Reading a Nanobody Interface One Mutation at a Time

The target is the pentatricopeptide repeat-containing protein ELI1, chloroplastic-like, from Vitis vinifera.

Target sequence: MYAKCGKIDDACLVFVKTSEKDVALWNAMILGLAYHGDGSDSLAVFSQMERTGVQPNDVTFIGVLSACNHSGLVEEGRVQFSSMADKHGLSPKLEHCACMLDLLGRVGHLKEAYELVQNMEGGRTLLELGDR

Starting nanobody: QVKLEESGGGLVQAGGSLRLSCAASGRTSDLFLMGWFRQTPGKERELVAAIILVIGRTHYADSVKGRFTISRDNAKSTVYLQMNSLKPEDTAVYYCAASEGVGNWDYWGPGTQVTVSS

This is the structural model for those sequences.
Amino acid sequence: MYAKCGKIDDACLVFVKTSEKDVALWNAMILGLAYHGDGSDSLAVFSQMERTGVQPNDVTFIGVLSACNHSGLVEEGRVQFSSMADKHGLSPKLEHCACMLDLLGRVGHLKEAYELVQNMEGGRTLLELGDR
Amino acid sequence: QVKLEESGGGLVQAGGSLRLSCAASGRTSDLFLMGWFRQTPGKERELVAAIILVIGRTHYADSVKGRFTISRDNAKSTVYLQMNSLKPEDTAVYYCAASEGVGNWDYWGPGTQVTVSS
């Protein structure tokens, strides 16, 4: 609902007008585009963020995985979820795992979703299972 | 490492139209924003229009909304400013500018004069 209130236009305006662009400003664009239903643009903005050297954080990946989820981009979701640890040194949190479970379940990859749940139970997050 | 060159300026009658072009060369794949600024003698440069290249979203100064349109070509190495319903108050040097999205507007063209006569 947040993205439907025109928040992406506000985020773009701030981005154009702000001389120092920090991770929070990039995150606002990425999340806004994701929730506006423009997942491919959200991922394009994320790619530009990476090329600038601004370091993504947990909130960045909520936006990135939400973009994949809303757009049904399973392969991109897998790549980005793995990259949190492999490339950016970030441990996936409950919100990230929930986005991936949603994506995998929605496209019918139930074995992979089950494996994700099993890895979460081995780590830390039994409480997020089946919350839907 | 990015070079910007404007063209299309000139003299035009009030109510007329003009189209400015800005060609970017060099390492243009890292550009995130391009835009147009204008400056009259004794005043600061002001943002006229901007475009976020990767997603095509635009922004306009209130003074030009509905009259000016910023656009880009398919290769995203050239941006345009279509200026319609020109007024004498639009008379200025127009500068193309570009940013990689980290800091300020880092790259500037030399500017092109637009003169609107009444």

Residues are numbered sequentially along each chain. The structures are computer models, and every effect on binding is a computational call, based on how a structure prediction model scored the interface; nothing here was measured.

1. As a result of F to A at position 32, predicted affinity held at about the same level, and the starting design remained the baseline. F32, in CDR1, had packed against the target's F15, W26, M29 and Q48. A32 kept only F15 and Q48. Meanwhile the binder's I52, V54 and H59 each picked up a hydrophobic neighbor on the target, which may have offset the lost aromatic surface.

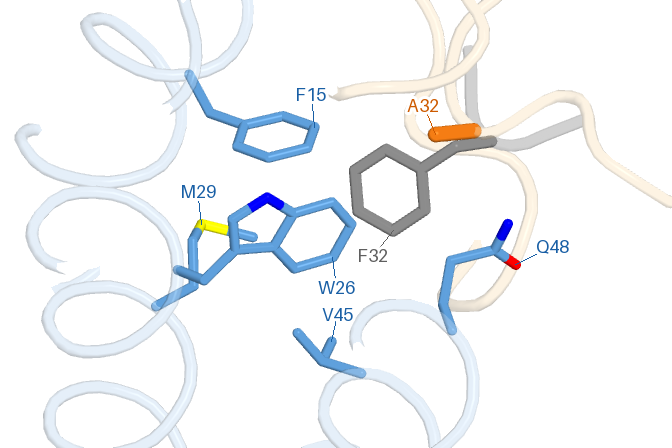
F to A at position 32 near target residues F15, W26, M29, V45 and Q48, with the old side chain in gray, the new one in orange and the target in blue. In every panel, a dashed line is a polar contact in that particular model; a bond that most other predictions lack is treated as absent in the text.

2. The predicted affinity conferred by W to E at position 105 trailed far behind that of the baseline, which stayed in place. W105, in CDR3, had made only slight contact with the target's V16. The model could not place the mutant with confidence, so there were no new contacts to interpret. One plausible reason is that a charged side chain is a poor neighbor for a valine.

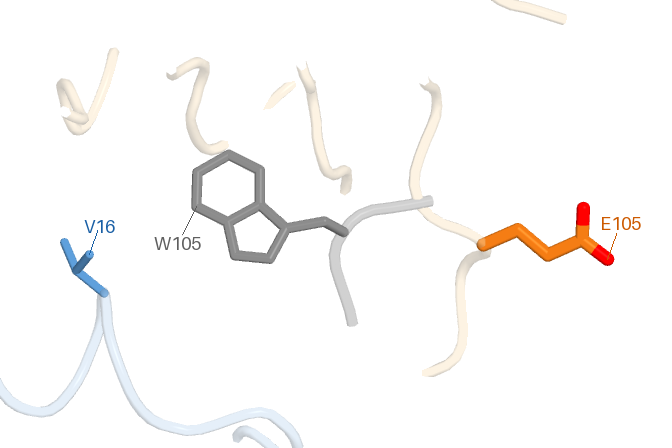
W to E at position 105, laid onto the earlier design's pose, beside target residue V16.

3. Following S to G at position 29, the modelled complex showed essentially unchanged binding, and the baseline was kept. The backbone of S29, in CDR1, had hydrogen-bonded to the target's R51; G29 held no steady contact. The binder's F32 gained V45, while V102 lost its backbone hydrogen bond with K21. The R51 contact probably contributed little to the prediction.

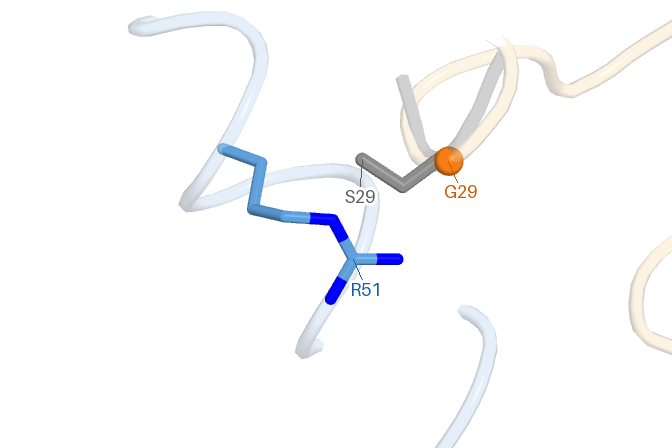
S to G at position 29 near target residue R51.

4. V to F at position 54 appeared, in the predictions, to impair binding to the target severely, so the baseline did not change. V54, in CDR2, had packed on the target's A44. The mutant had no reliable pose, which leaves its contacts unknown. Phenylalanine is much larger than valine, and the space beside A44 may not accommodate it.

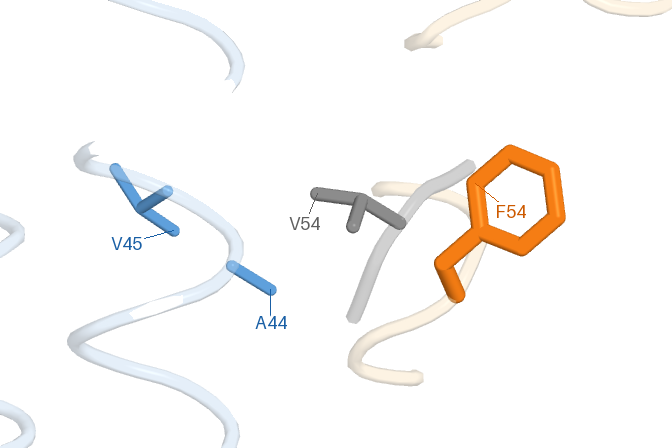
V to F at position 54 near target residues A44 and V45.

5. For N to W at position 104, the predicted effect was favorable for binding, and this mutant became the new baseline. N104, in CDR3, had packed on the target's S19, hydrogen-bonded to it, and paired with it backbone to backbone. W104 kept the backbone pairing and the packing on S19, and spread onto K17 and T18. The larger aromatic surface likely outweighed the lost side-chain hydrogen bond.

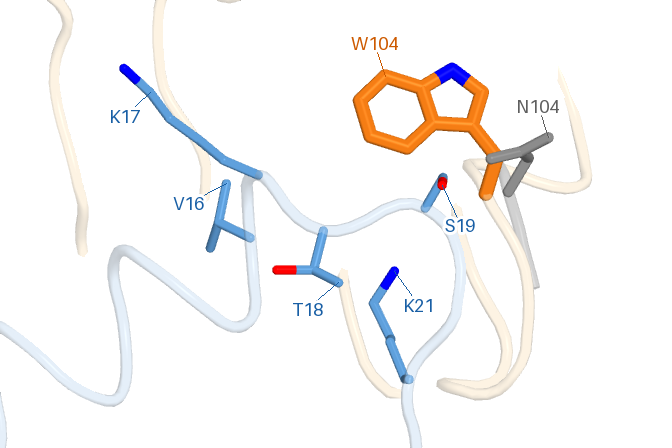
N to W at position 104 near target residues V16, K17, T18, S19 and K21.

6. Predicted affinity for the target after L to I at position 33 was reduced, and the W104 design remained the baseline. L33, in CDR1, had packed on the target's F15 and V16. I33 kept F15 but lost V16. The two side chains are equally large and hydrophobic, so the difference probably lies in their shape.

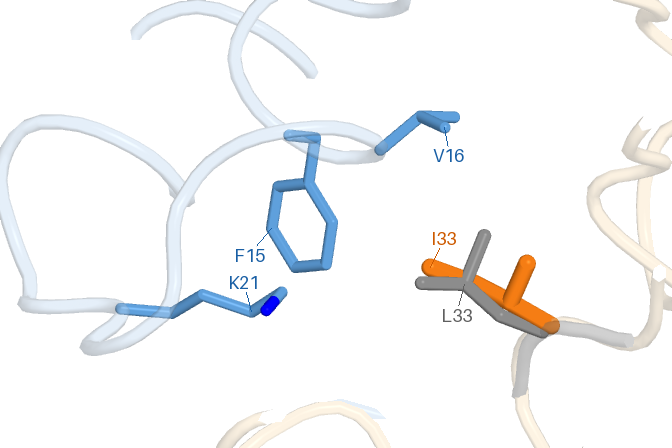
L to I at position 33 near target residues F15, V16 and K21.

7. As a result of H to E at position 59 together with W to Y at position 105, predicted affinity increased, and the double mutant became the baseline. In CDR2, H59 had packed on the target's L13; E59 reached C12, L13 and V16. In CDR3, W105 had only grazed V16, whereas the side chain of Y105 hydrogen-bonded to V16's backbone. Tyrosine's hydroxyl may have helped, but the mutations were made together, so neither can be credited alone. The binder's R57 lost a salt bridge with D38 along the way.

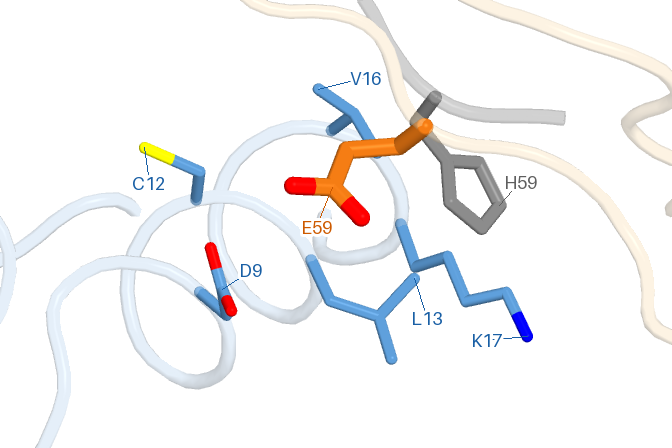
H to E at position 59 near target residues D9, C12, L13, V16 and K17.

8. The predicted affinity conferred by Y to L at position 105 fell far short of the baseline's, and Y105 was retained. Its side chain had hydrogen-bonded to the backbone of the target's V16, and L105 made no steady contact at all. Leucine has no polar group to replace that bond, a likely part of the loss. Nearby, the binder's G103 lost its hydrogen bond to K21, and W104 its packing on K17.

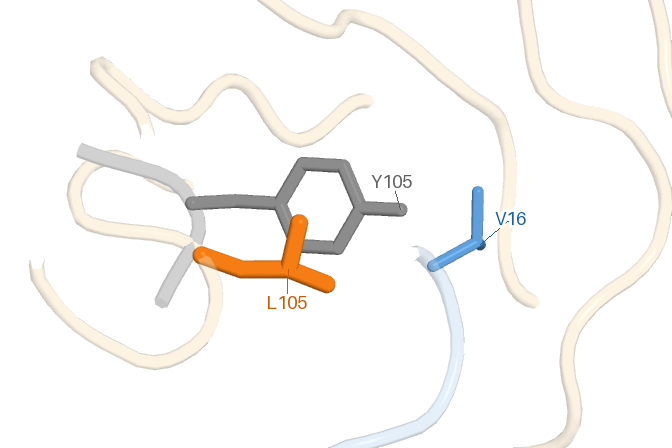
Y to L at position 105 near target residue V16.

9. Following A to I at position 50, the modelled complex showed improved binding, and I50 was carried into the new baseline. Both side chains, in CDR2, packed on the target's V16. The contact list does not explain the gain: the binder's L47 lost K17, and R57 lost packing on D9 and C12. Isoleucine does offer more hydrophobic surface than alanine, which may help where its shape fits.

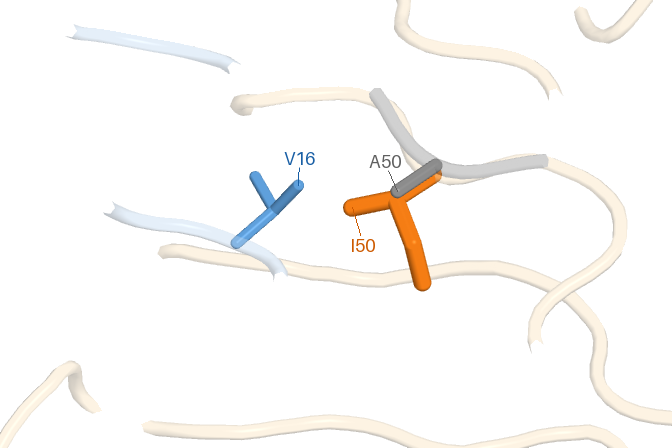
A to I at position 50 near target residue V16.

10. I to Y at position 52 together with G to I at position 101 appeared, in the predictions, to impair binding to the target severely; the baseline stood. I52, in CDR2, had packed on the target's C12 and V16, while G101, in CDR3, lay lightly against F15, K21, W26 and T52. Neither new side chain could be placed with confidence. Both replacements are bulkier, so crowding is possible, but the pair cannot be untangled.

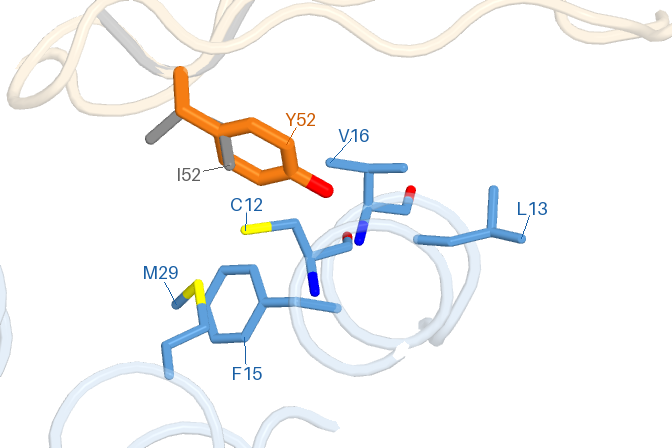
I to Y at position 52, laid onto the earlier design's pose, near target residues C12, L13, F15, V16 and M29.

11. For I to L at position 50, the predicted effect was strongly unfavorable for binding, and I50 was kept. L50 still packed on the target's V16, and the binder's L47 regained K17, but I52 lost V16. These small changes do not account for so large a drop. Leucine matches isoleucine in size and hydrophobicity, so side-chain shape seems to matter here.

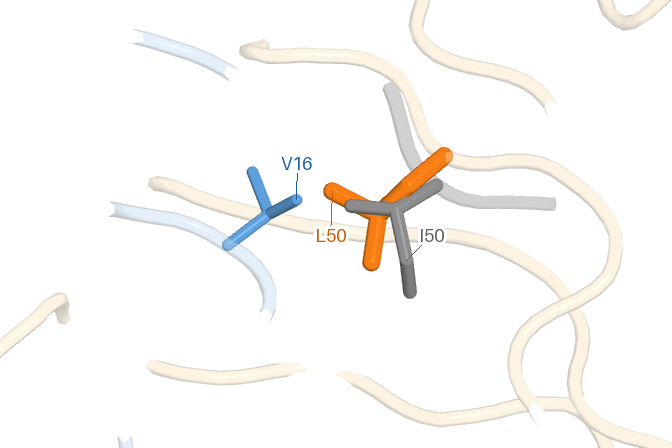
I to L at position 50 near target residue V16.

12. Predicted affinity for the target after L to F at position 33 was reduced, and the baseline was unchanged. F33 kept L33's packing on the target's F15 and V16 and added K21. The contacts alone would not suggest a loss. The larger ring may fit less comfortably in CDR1, but that is only a guess.

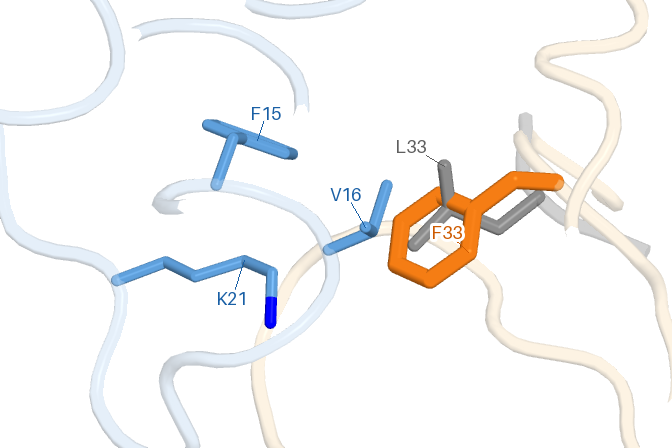
L to F at position 33 near target residues F15, V16 and K21.

13. As a result of E to H at position 59 together with W to N at position 104, predicted affinity decreased sharply, and the baseline held its place. Both positions returned to their starting residues. H59 kept the target's L13 and V16 but lost C12; N104 kept S19 but lost K17 and T18. The smaller, polar asparagine covers less surface than tryptophan, though the share of the loss due to each mutation is unknown.

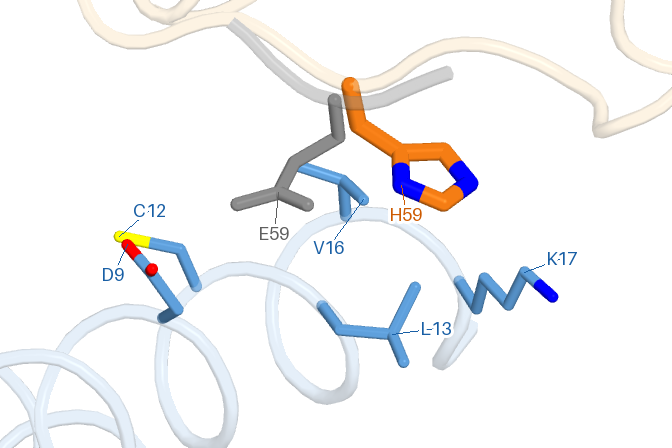
E to H at position 59 near target residues D9, C12, L13, V16 and K17.

14. The predicted affinity conferred by L to I at position 33 together with W to F at position 104 trailed that of the baseline, which was retained. I33 kept both F15 and V16 on the target this time. F104 held its backbone pairing with S19 and packed there, but lost K17 and T18. Phenylalanine's smaller ring may explain the shorter reach, though the two effects were not separated.

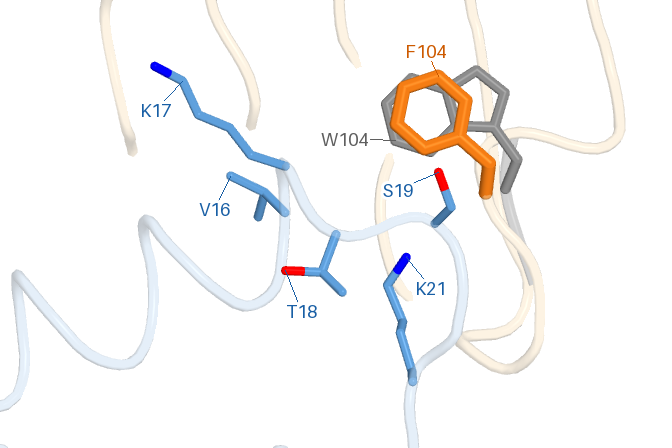
W to F at position 104 near target residues V16, K17, T18, S19 and K21.

15. Following D to E at position 30 together with Y to F at position 105, the modelled complex showed severely impaired binding, so the baseline stayed. In CDR1, E30 kept the backbone hydrogen bond to the target's Q48 but lost D30's salt bridge with R51. In CDR3, F105 only brushed V16. Phenylalanine lacks the hydroxyl needed for tyrosine's hydrogen bond, a likely contributor, but the drop belongs to the pair.

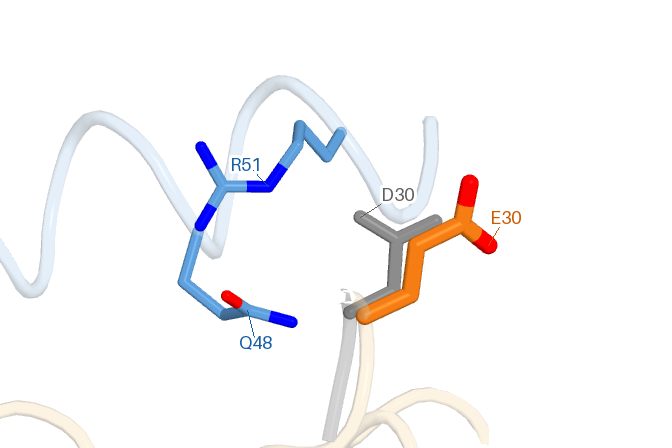
D to E at position 30 near target residues Q48 and R51.

16. R to P at position 57 together with E to R at position 100 appeared, in the predictions, to impair binding to the target severely, and the baseline was kept. R57, in CDR2, had packed on the target's I8 and formed salt bridges with D9 and D38. The backbone of E100, in CDR3, had hydrogen-bonded to Q48. Neither replacement had a dependable pose. Proline carries no charge to pair with the aspartates, but which mutation did more harm is unresolved.

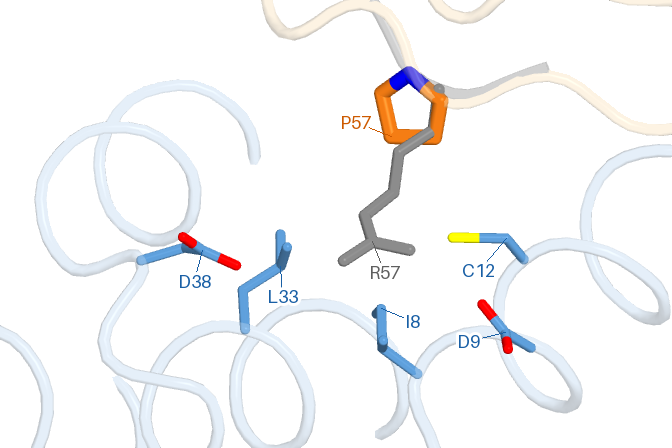
R to P at position 57, laid onto the earlier design's pose, near target residues I8, D9, C12, L33 and D38.

17. For E to D at position 59, the predicted effect was strongly unfavorable for binding, and E59 remained in the baseline. E59 had packed on the target's C12, L13 and V16; D59 made only light contact with I8 and L13. The charge is the same, so the shorter side chain is the likely problem. The binder's R57 gained a salt bridge with D41, but L33, E100 and Y105 lost contacts with F15, Q48 and V16, respectively.

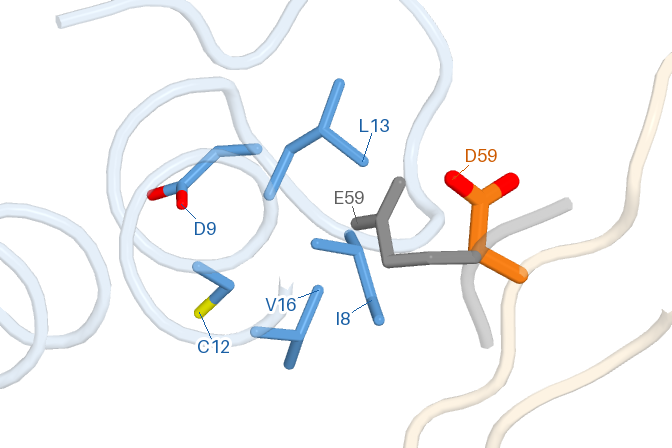
E to D at position 59 near target residues I8, D9, C12, L13 and V16.

18. Predicted affinity for the target after G to T at position 101 was greatly reduced, and the baseline was not replaced. G101, in CDR3, had sat lightly against the target's F15, K21, W26 and T52. T101 had no trustworthy pose, so its contacts cannot be read. Glycine has no side chain beyond a hydrogen, and there may be little room for anything larger.

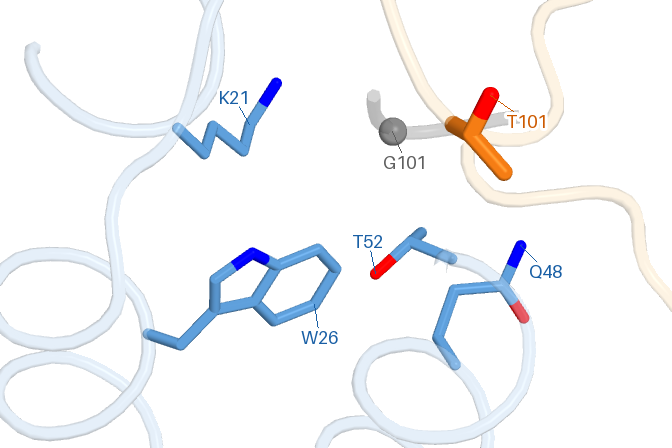
G to T at position 101 near target residues K21, W26, Q48 and T52.

The best design overall was therefore the A50I mutant, which carries I50, E59, W104 and Y105. It was predicted to bind far better than the starting nanobody, with a confidently modelled interface.

Final nanobody: QVKLEESGGGLVQAGGSLRLSCAASGRTSDLFLMGWFRQTPGKERELVAIIILVIGRTEYADSVKGRFTISRDNAKSTVYLQMNSLKPEDTAVYYCAASEGVGWYDYWGPGTQVTVSS

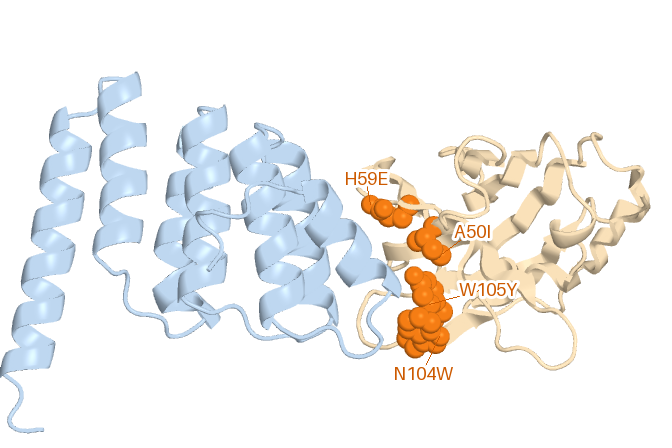
The whole final complex, with the target in pale blue, the binder in pale orange and the side chains that differ from the start as orange spheres.

What does this target want from a binder? The predictions favor a hydrophobic CDR2 face against the target's C12, V16 and A44. Position 50 favored isoleucine over both alanine and leucine, and position 54 favored valine over bulky phenylalanine. At position 33 in CDR1, leucine did better than isoleucine or phenylalanine.

Position 59 favored glutamate, whose length matters as well as its charge: aspartate alone was much worse. In CDR3, position 104 favored a broad aromatic, with tryptophan ahead of asparagine; phenylalanine was tested only alongside another mutation. Position 105 favored tyrosine, whose side chain can hydrogen-bond to V16's backbone. Leucine alone lost that bond and did far worse, and phenylalanine fared badly in a pair.

Charge pairing looks worth keeping, with R57 facing D9 and D38, and D30 facing R51, although both were disturbed only in double mutants. Positions 29 and 32 looked tolerant in the starting design.

The main things to avoid are added bulk at positions 54 and 101, a negative charge at position 105, and the assumption that similar side chains are interchangeable. Leucine for isoleucine at position 50, and aspartate for glutamate at position 59, were both predicted to be costly.